The binder studied here covers a patch of β-strands and adjoining loops on a DUF2690 domain-containing protein from Streptomyces. The strands present mostly small side chains, including alanines, threonines and cysteines, while the loops add several polar residues, a proline, a lysine and a tryptophan.

The target sequence is: MRMISTAVATLALAASSLIPATHTTAPHTSAKAPLPTCKGLTCNGLTPEEGGCADNADTLDSRTLGSARVELRYKAACRAAWVRVHGPVGTVGTVANTANPQNTYETRIDRGSDAHSRMVNDMDLKAAACMTVPGAGTVCTDWK

The starting binder is a 112-residue nanobody (VHH): EVQLVESGGGLVQAGGSLRLSCVASGITVETSLLAWYRQPPGNERDWVATIWYDITDVADSVKGRFTVSRDNAKNTLYLQMNSLEPEDTATYYCWDDFSKIWGQGTLVTVSS

This is the structural model for those sequences.
């Protein structure tokens, strides 16, 4: 007759071998958002993802042009800003800061309906974003 | 080739006004990200004002006294400086961020 005791041994081993530090608390995996790897000047030219700045970023200002939208995005933990645009293919977004000299990065929607840029330093600086929509013109946020 | 040429500097009494000009070639000032900087004698170059499309900003130290503007027909950037103070004494430079070109500067001296 087969023993019930087999189940007990399996349970113990399984528990210990499956504990990566991440136990499941099912992370709202969101709880495992990457820590920032840059701050201010060292964020210049990194993507928000590369800098660990993308999760829970703020929108400091935005504008619309027709159905298109430009957002000045910011992560306080990184002290860095970037532009996100929503619109048709060919829409271009540009972010700039008030550094000396200024830094800028550009993004374009090449497919789909949105894109975002690399970051500029925004530590003790201001930033702004402009969007140009093909056939419709250009709008800009304020300097924030 | 991009060129930026400043003019309009000179000697002025405190409380006076000057307008600086930056004539551009090789770029279009209407769409360019342009700025004024200044370098006081013996000091580092400081940001003064920025214009991009229809948005402008000025440094806190000159807010309410200095205004940046442009004339698209003349392809020229301006800095209107009012209520000048001795600490405004500096060489003033225009800067185009897209081409990374400085002008050669124009000297402003404000006497007490």
């Amino acid at each position: 007759m087969r023993m019930i005791s087999t189940a007990v041994a399996t349970l113990a081993l399984a528990a210990s071998s499956l504990i990566p530090a991440t136990h499941t608390t099912a992370p709202h995996t969101s709880a495992k958002a990457p820590l920032p790897t840059c701050k201010g000047l060292t964020c210049n030219g990194l993507t928000p993802e590369e800098g660990g700045c993308a999760d829970n970023a703020d929108t400091l200002d935005s504008r619309t042009l027709g159905s298109a939208r430009v957002e000045l995005r910011y992560k306080a933990a990184c002290r860095a800003a970037w532009v996100r645009v929503h619109g048709p293919v060919g829409t271009v977004g540009t972010v700039a800061n008030t550094a000396n000299p200024q830094n800028t990065y550009e993004t374009r929607i090449d497919r789909g309906s949105d894109a975002h840029s690399r970051m500029v330093n925004d530590m003790d600086l201001k930033a702004a974003a402009c969007m140009t929509v093909p056939g419709a013109g250009t709008v800009c946020t304020d300097w924030k | 080739e991009v060129q930026l040429v400043e003019s309009g500097g000179g000697l002025v009494q405190a409380g006076g006004s000057l307008r600086l000009s930056c004539v551009a070639s090789g770029i279009t000032v209407e769409t360019s990200l342009l700025a004024w900087y200044r370098q006081p004698p013996g000091n580092e170059r400081d940001w003064v004002a920025t214009i991009w499309y229809d948005i402008t900003d000025v440094a806190d130290s000159v807010k309410g006294r200095f205004t940046v503007s442009r004339d698209n027909a003349k392809n020229t950037l301006y800095l209107q400086m009012n209520s000048l103070e001795p600490e405004d004494t500096a060489t003033y430079y225009c800067w185009d961020d897209f081409s990374k070109i400085w002008g050669q500067g124009t000297l402003v001296t404000v006497s007490s």

Residues are numbered sequentially along each chain, with no antibody numbering scheme. All structures and effects described here come from computational prediction, and none is measured. Each variant is built on the current lead, the best design so far, and compared with it.

We begin in the nanobody's CDR2 with Y53D and D54E together. Y53 rests against target C130, T138 and C140, while D54 only grazes C140. The pair is predicted to destabilize the complex severely, and the starting design remains the lead. No reliable binding pose emerges, so there are no new contacts to read. Replacing an aromatic ring with a carboxylate beside two nonpolar cysteines is a plausible cause, but this variant cannot separate the two substitutions.

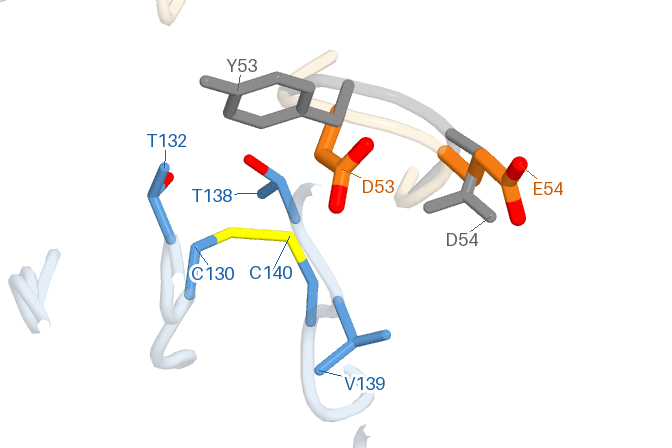
Y53D and D54E near target C130, T138 and C140, with old side chains in gray, new ones in orange and target residues in blue. Only one of the repeated predictions is pictured each time, with dashes for its possible hydrogen bonds; a bond that most other predictions lack is treated as absent in the text.

Y53T changes the same tyrosine alone, putting a small, neutral side chain in place of the ring that covers target C130, T138 and C140. The result is a large predicted loss. The model again cannot place the binder with confidence. Since threonine adds no charge, the missing ring surface seems enough to explain it.

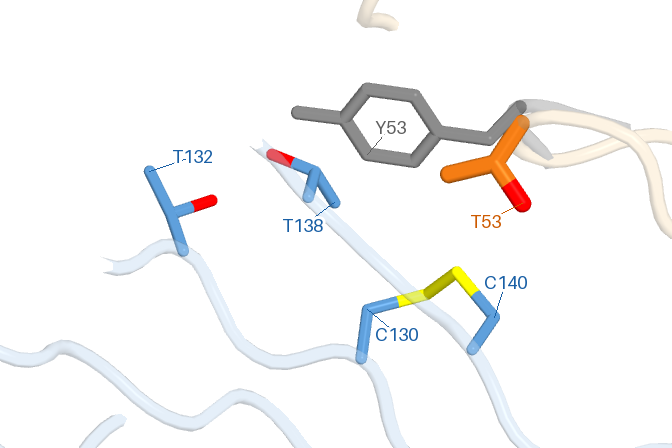
Y53T beside target C130, T132, T138 and C140.

In CDR1, L33A shortens a leucine that lies against target Q102 and W143. This substitution is predicted to destabilize the complex greatly, and it yields no dependable pose. Alanine keeps only a methyl group, which probably falls short of the target's tryptophan and leaves a gap in the interface.

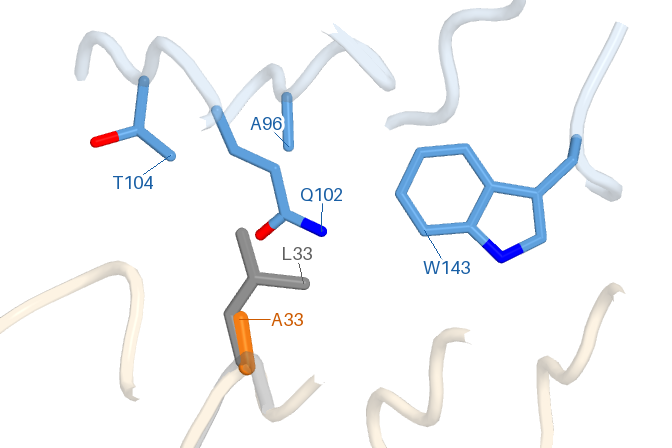
L33A with target A96, Q102, T104 and W143.

Nearby, A35H replaces an alanine that makes only marginal contact with target Q102. A large predicted loss follows, with the binder's position left uncertain. So light a contact does not account for the result. One possibility is that the site has no room for an imidazole ring.

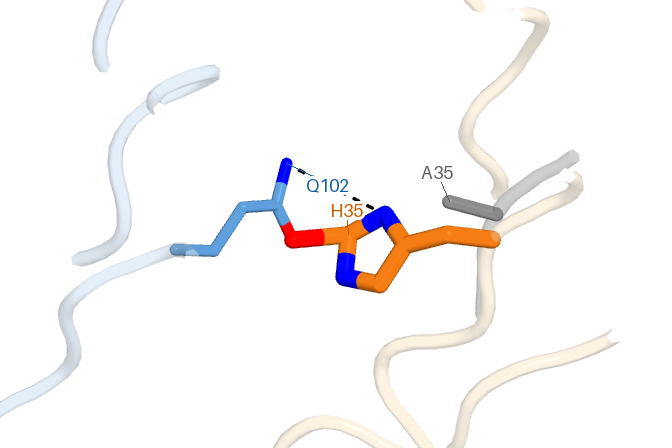
A35H next to target Q102.

Another variant combines L33A with D97R in CDR3. Binder L33 contacts target Q102 and W143, and D97 leans on Q102 while hydrogen-bonding to T104. Together the substitutions are predicted to destabilize the complex sharply, and no trustworthy pose is found. Because L33A already brings a large loss alone, we learn only that arginine does not rescue it.

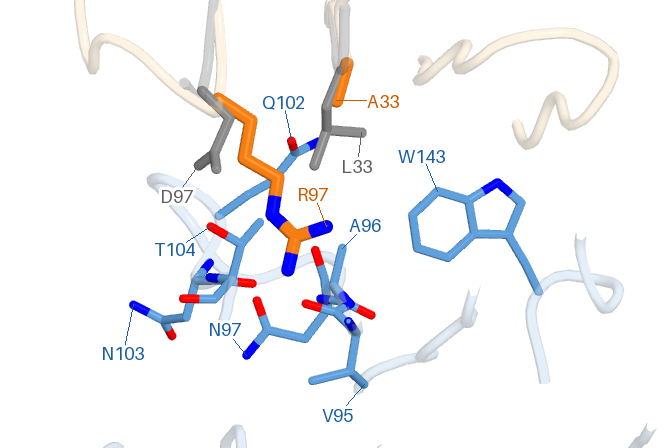
L33A and D97R among target A96, Q102, T104 and W143.

T50N exchanges one small polar residue for another in CDR2, where the threonine hydrogen-bonds to target Q102 and touches W143. The predicted loss is large, and the docking becomes uncertain. Threonine offers a hydroxyl and a methyl on one compact branch, which suits a site between an amide and an indole. Asparagine can also hydrogen-bond, but it lacks the methyl and likely holds its polar atoms in the wrong place.

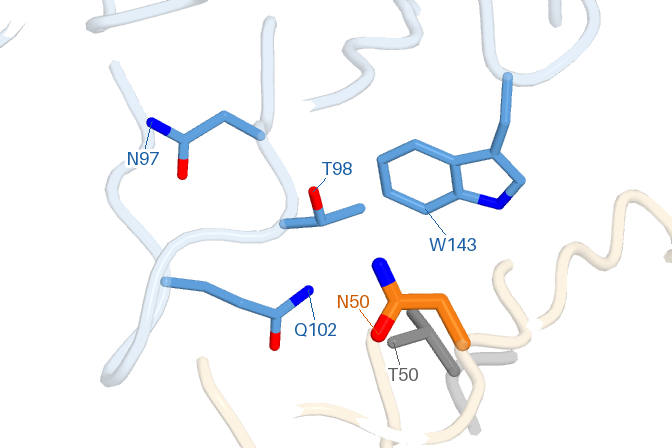
T50N near target Q102 and W143.

The next variant pairs T50R with F98D. Binder T50 engages target Q102 and W143 as just described, and F98, in CDR3, merely brushes target T104. This combination is predicted to destabilize the complex heavily, with no convincing pose. A long, charged arginine may fit poorly where even asparagine is disfavored, although the new aspartate could also contribute.

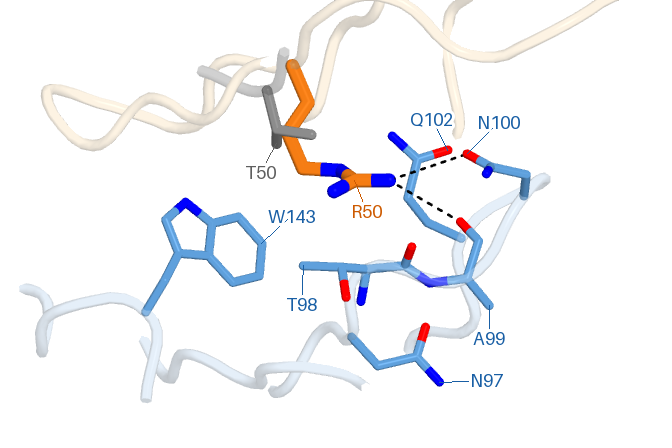
T50R with target T98, N100, Q102 and W143.

Y53L places a sizeable aliphatic side chain where the binder's tyrosine meets target C130, T138 and C140. It gives a large predicted loss and no settled binding mode. Hydrophobicity alone thus seems insufficient. Taken together, the variants at this position suggest that the patch needs the reach and flat face of the tyrosine ring.

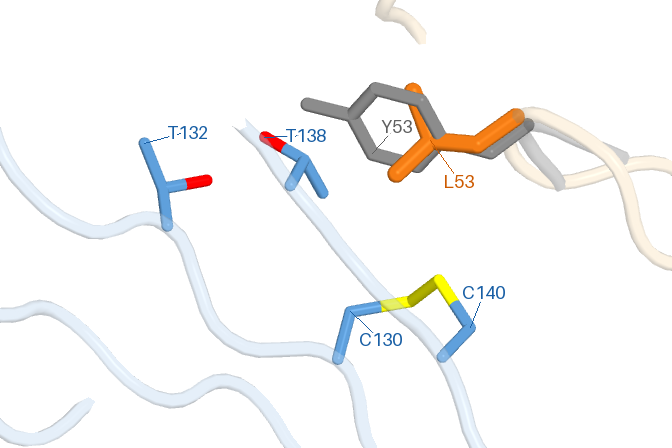
Y53L against target C130, T132, T138 and C140.

I55L swaps a CDR2 isoleucine, which sits against target C140, T141 and W143, for its isomer. This is predicted to destabilize the complex, though less than the preceding changes, and the starting design is still the lead. The pose is again unreliable. The two side chains have essentially the same size and polarity, so shape is the likely issue: isoleucine branches at the β-carbon and leucine one carbon farther out.

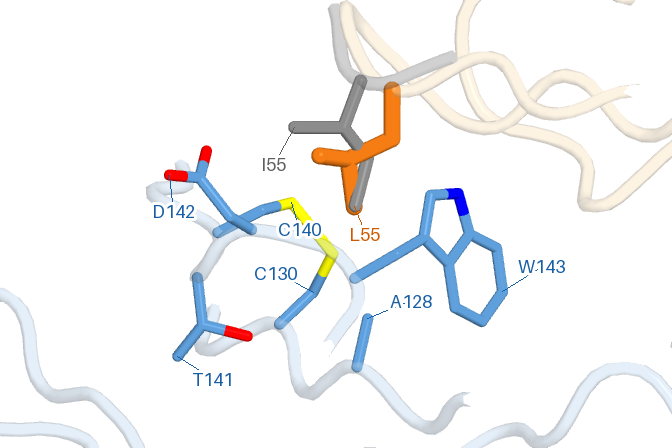
I55L beside target C140, T141 and W143.

F98Q puts a polar amide in place of the binder phenylalanine that skims target T104. The substitution is predicted to stabilize the complex, and this variant becomes the current lead. The glutamine itself forms no persistent contact with the target. Elsewhere, binder D97 gives up its contact with target Q102 and settles against T104, and the binder's framework residue W102 now meets target P101. The benefit therefore looks indirect: removing a bulky ring that contributes little may let CDR3 and its neighbors seat better.

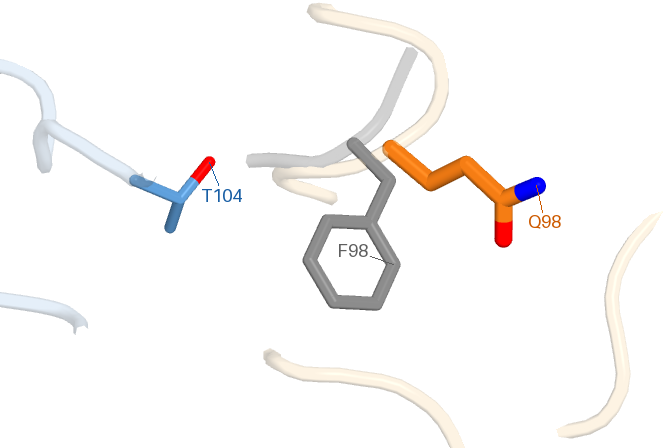
F98Q near target T104.

On this new background, D97T and Q98K are made together. Binder D97 hydrogen-bonds to and rests on target T104, while Q98 has no lasting partner. The pair brings a predicted gain, and both substitutions are carried forward. Binder T97 now hydrogen-bonds to target Q102 and lies along Q102, N103 and T104, whereas K98 only just reaches E106. Binder L33 shifts from target Q102 to A96, T50 adds packing against Q102, and W52 picks up V95. A neutral threonine may be easier to bury than aspartate, and lysine may benefit from the nearby acid, but neither can be credited separately.

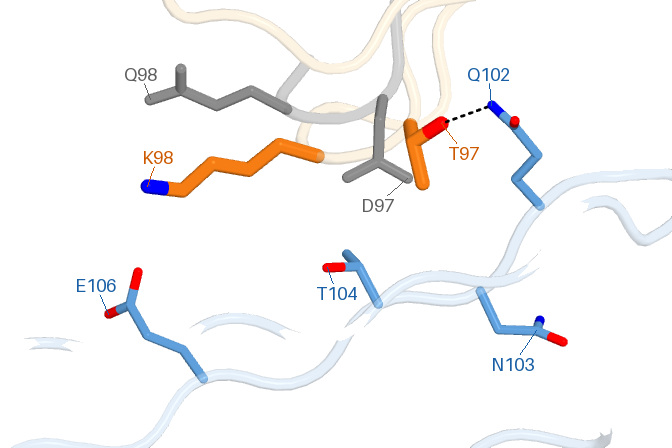
D97T and Q98K with target Q102, N103, T104 and E106.

K98R keeps the positive charge at a binder position where lysine is in faint contact with target E106. Predicted stability is essentially unchanged, so the lead keeps its lysine. The arginine does form a salt bridge with E106. At the edge of an interface, such a bridge may only repay the cost of displacing water and ordering a flexible side chain. A new contact need not mean a better design.

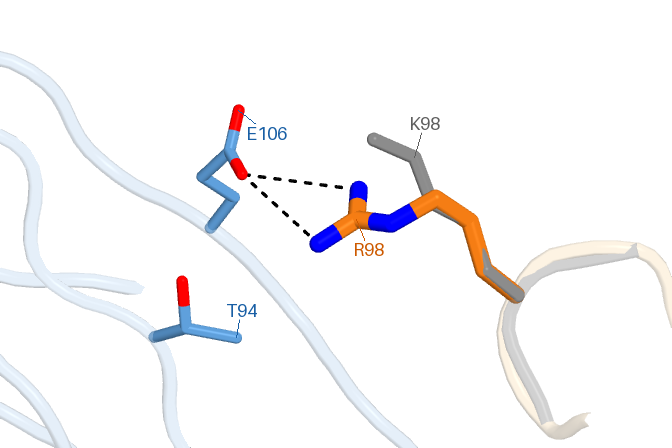
K98R with target T94 and E106.

D57E lengthens an acidic CDR2 side chain that contacts target K126 and W143 and forms a salt bridge with the lysine. The change is predicted to stabilize the complex, and it joins the current lead. Glutamate has the same partners and the same salt bridge, so the contacts alone do not explain the gain. Its extra methylene may allow a more relaxed approach to the lysine or a closer fit against the tryptophan.

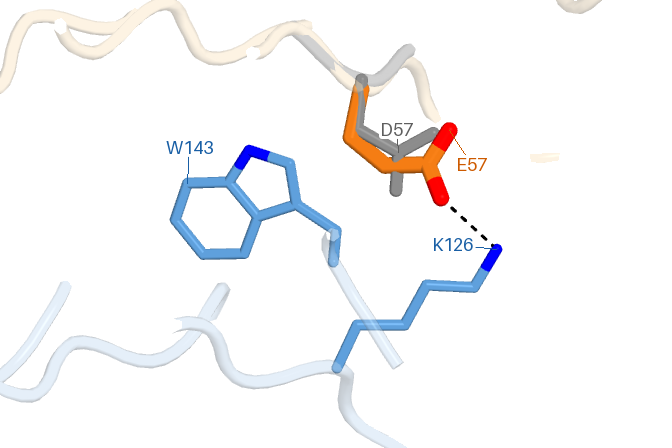
D57E beside target K126 and W143.

L33F and T97Y introduce two aromatic rings. In the lead, binder L33 touches target A96, Q102 and W143, while T97 hydrogen-bonds to Q102 and contacts both Q102 and T104. The outcome is a large predicted loss, and the lead stands. With no credible pose to inspect, we can only infer that the rings crowd the space around Q102, or that threonine's hydrogen bond is missed. Either substitution could be responsible.

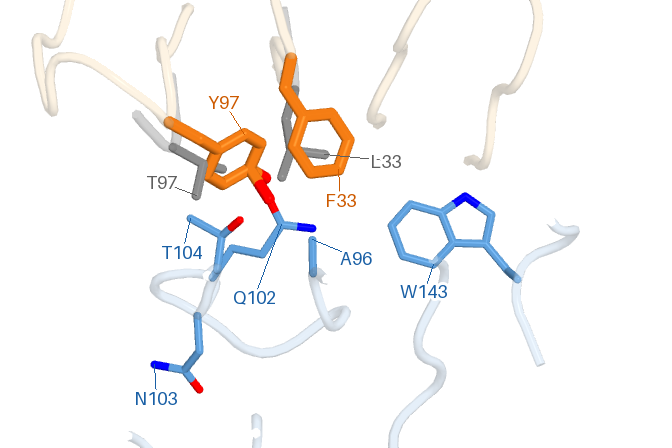
L33F and T97Y around target A96, Q102, T104 and W143.

W52K replaces the CDR2 tryptophan that spreads across target T94, V95, A96, A128, A129, C130 and W143. It is predicted to destabilize the complex profoundly and is not kept. The model finds no well-defined pose. Small residues on neighboring strands make a floor well suited to a broad indole, whereas lysine would probably cover little of it and bring a charge with no partner.

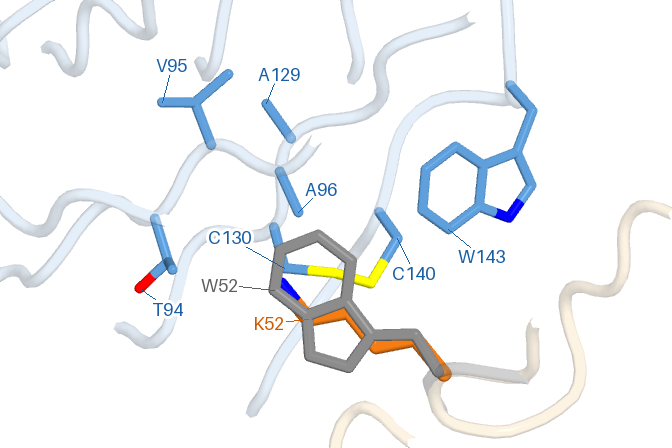
W52K over target T94, V95, A96, A129, C130 and W143.

The best design overall carries D57E, D97T and F98K, the last reached by way of glutamine. It shows a large predicted gain over the start, and its interface is modelled with confidence.

Its sequence is: EVQLVESGGGLVQAGGSLRLSCVASGITVETSLLAWYRQPPGNERDWVATIWYDITEVADSVKGRFTVSRDNAKNTLYLQMNSLEPEDTATYYCWDTKSKIWGQGTLVTVSS

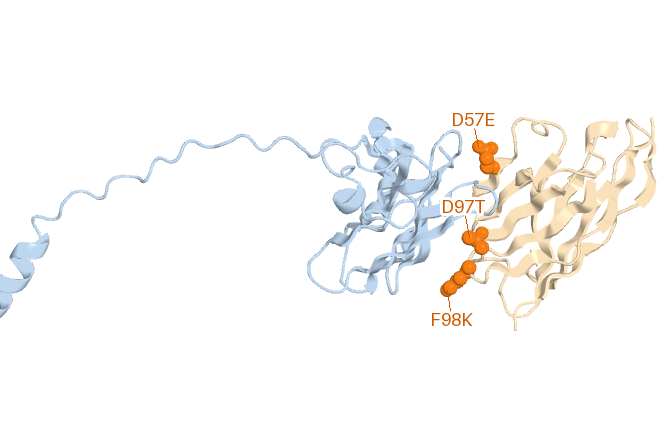
The final complex, with the target in pale blue, the binder in pale orange and the side chains that differ from the start as orange spheres.

For this target, the predictions favor a closely fitted, largely nonpolar core supplied by CDR2 and CDR1. That means binder W52 over the small strand residues, Y53 on target C130, T138 and C140, I55 against C140 and W143, and L33 between A96, Q102 and W143. Around target Q102 they favor compact side chains, with threonines at binder positions 50 and 97 providing hydrogen bonds and alanine retained at 35. Binder Y37, W47, W95 and W102 also contact the target loop from T98 to Q102, although no variant tests them.

At the rim, the predictions favor glutamate at binder position 57, facing target K126, and a flexible polar residue at 98, where lysine and arginine serve about equally. They argue against shrinking the core side chains, putting charges among them or adding bulk near target Q102. Even swaps that look conservative, such as isoleucine to leucine at binder position 55 or threonine to asparagine at 50, are predicted to weaken the complex.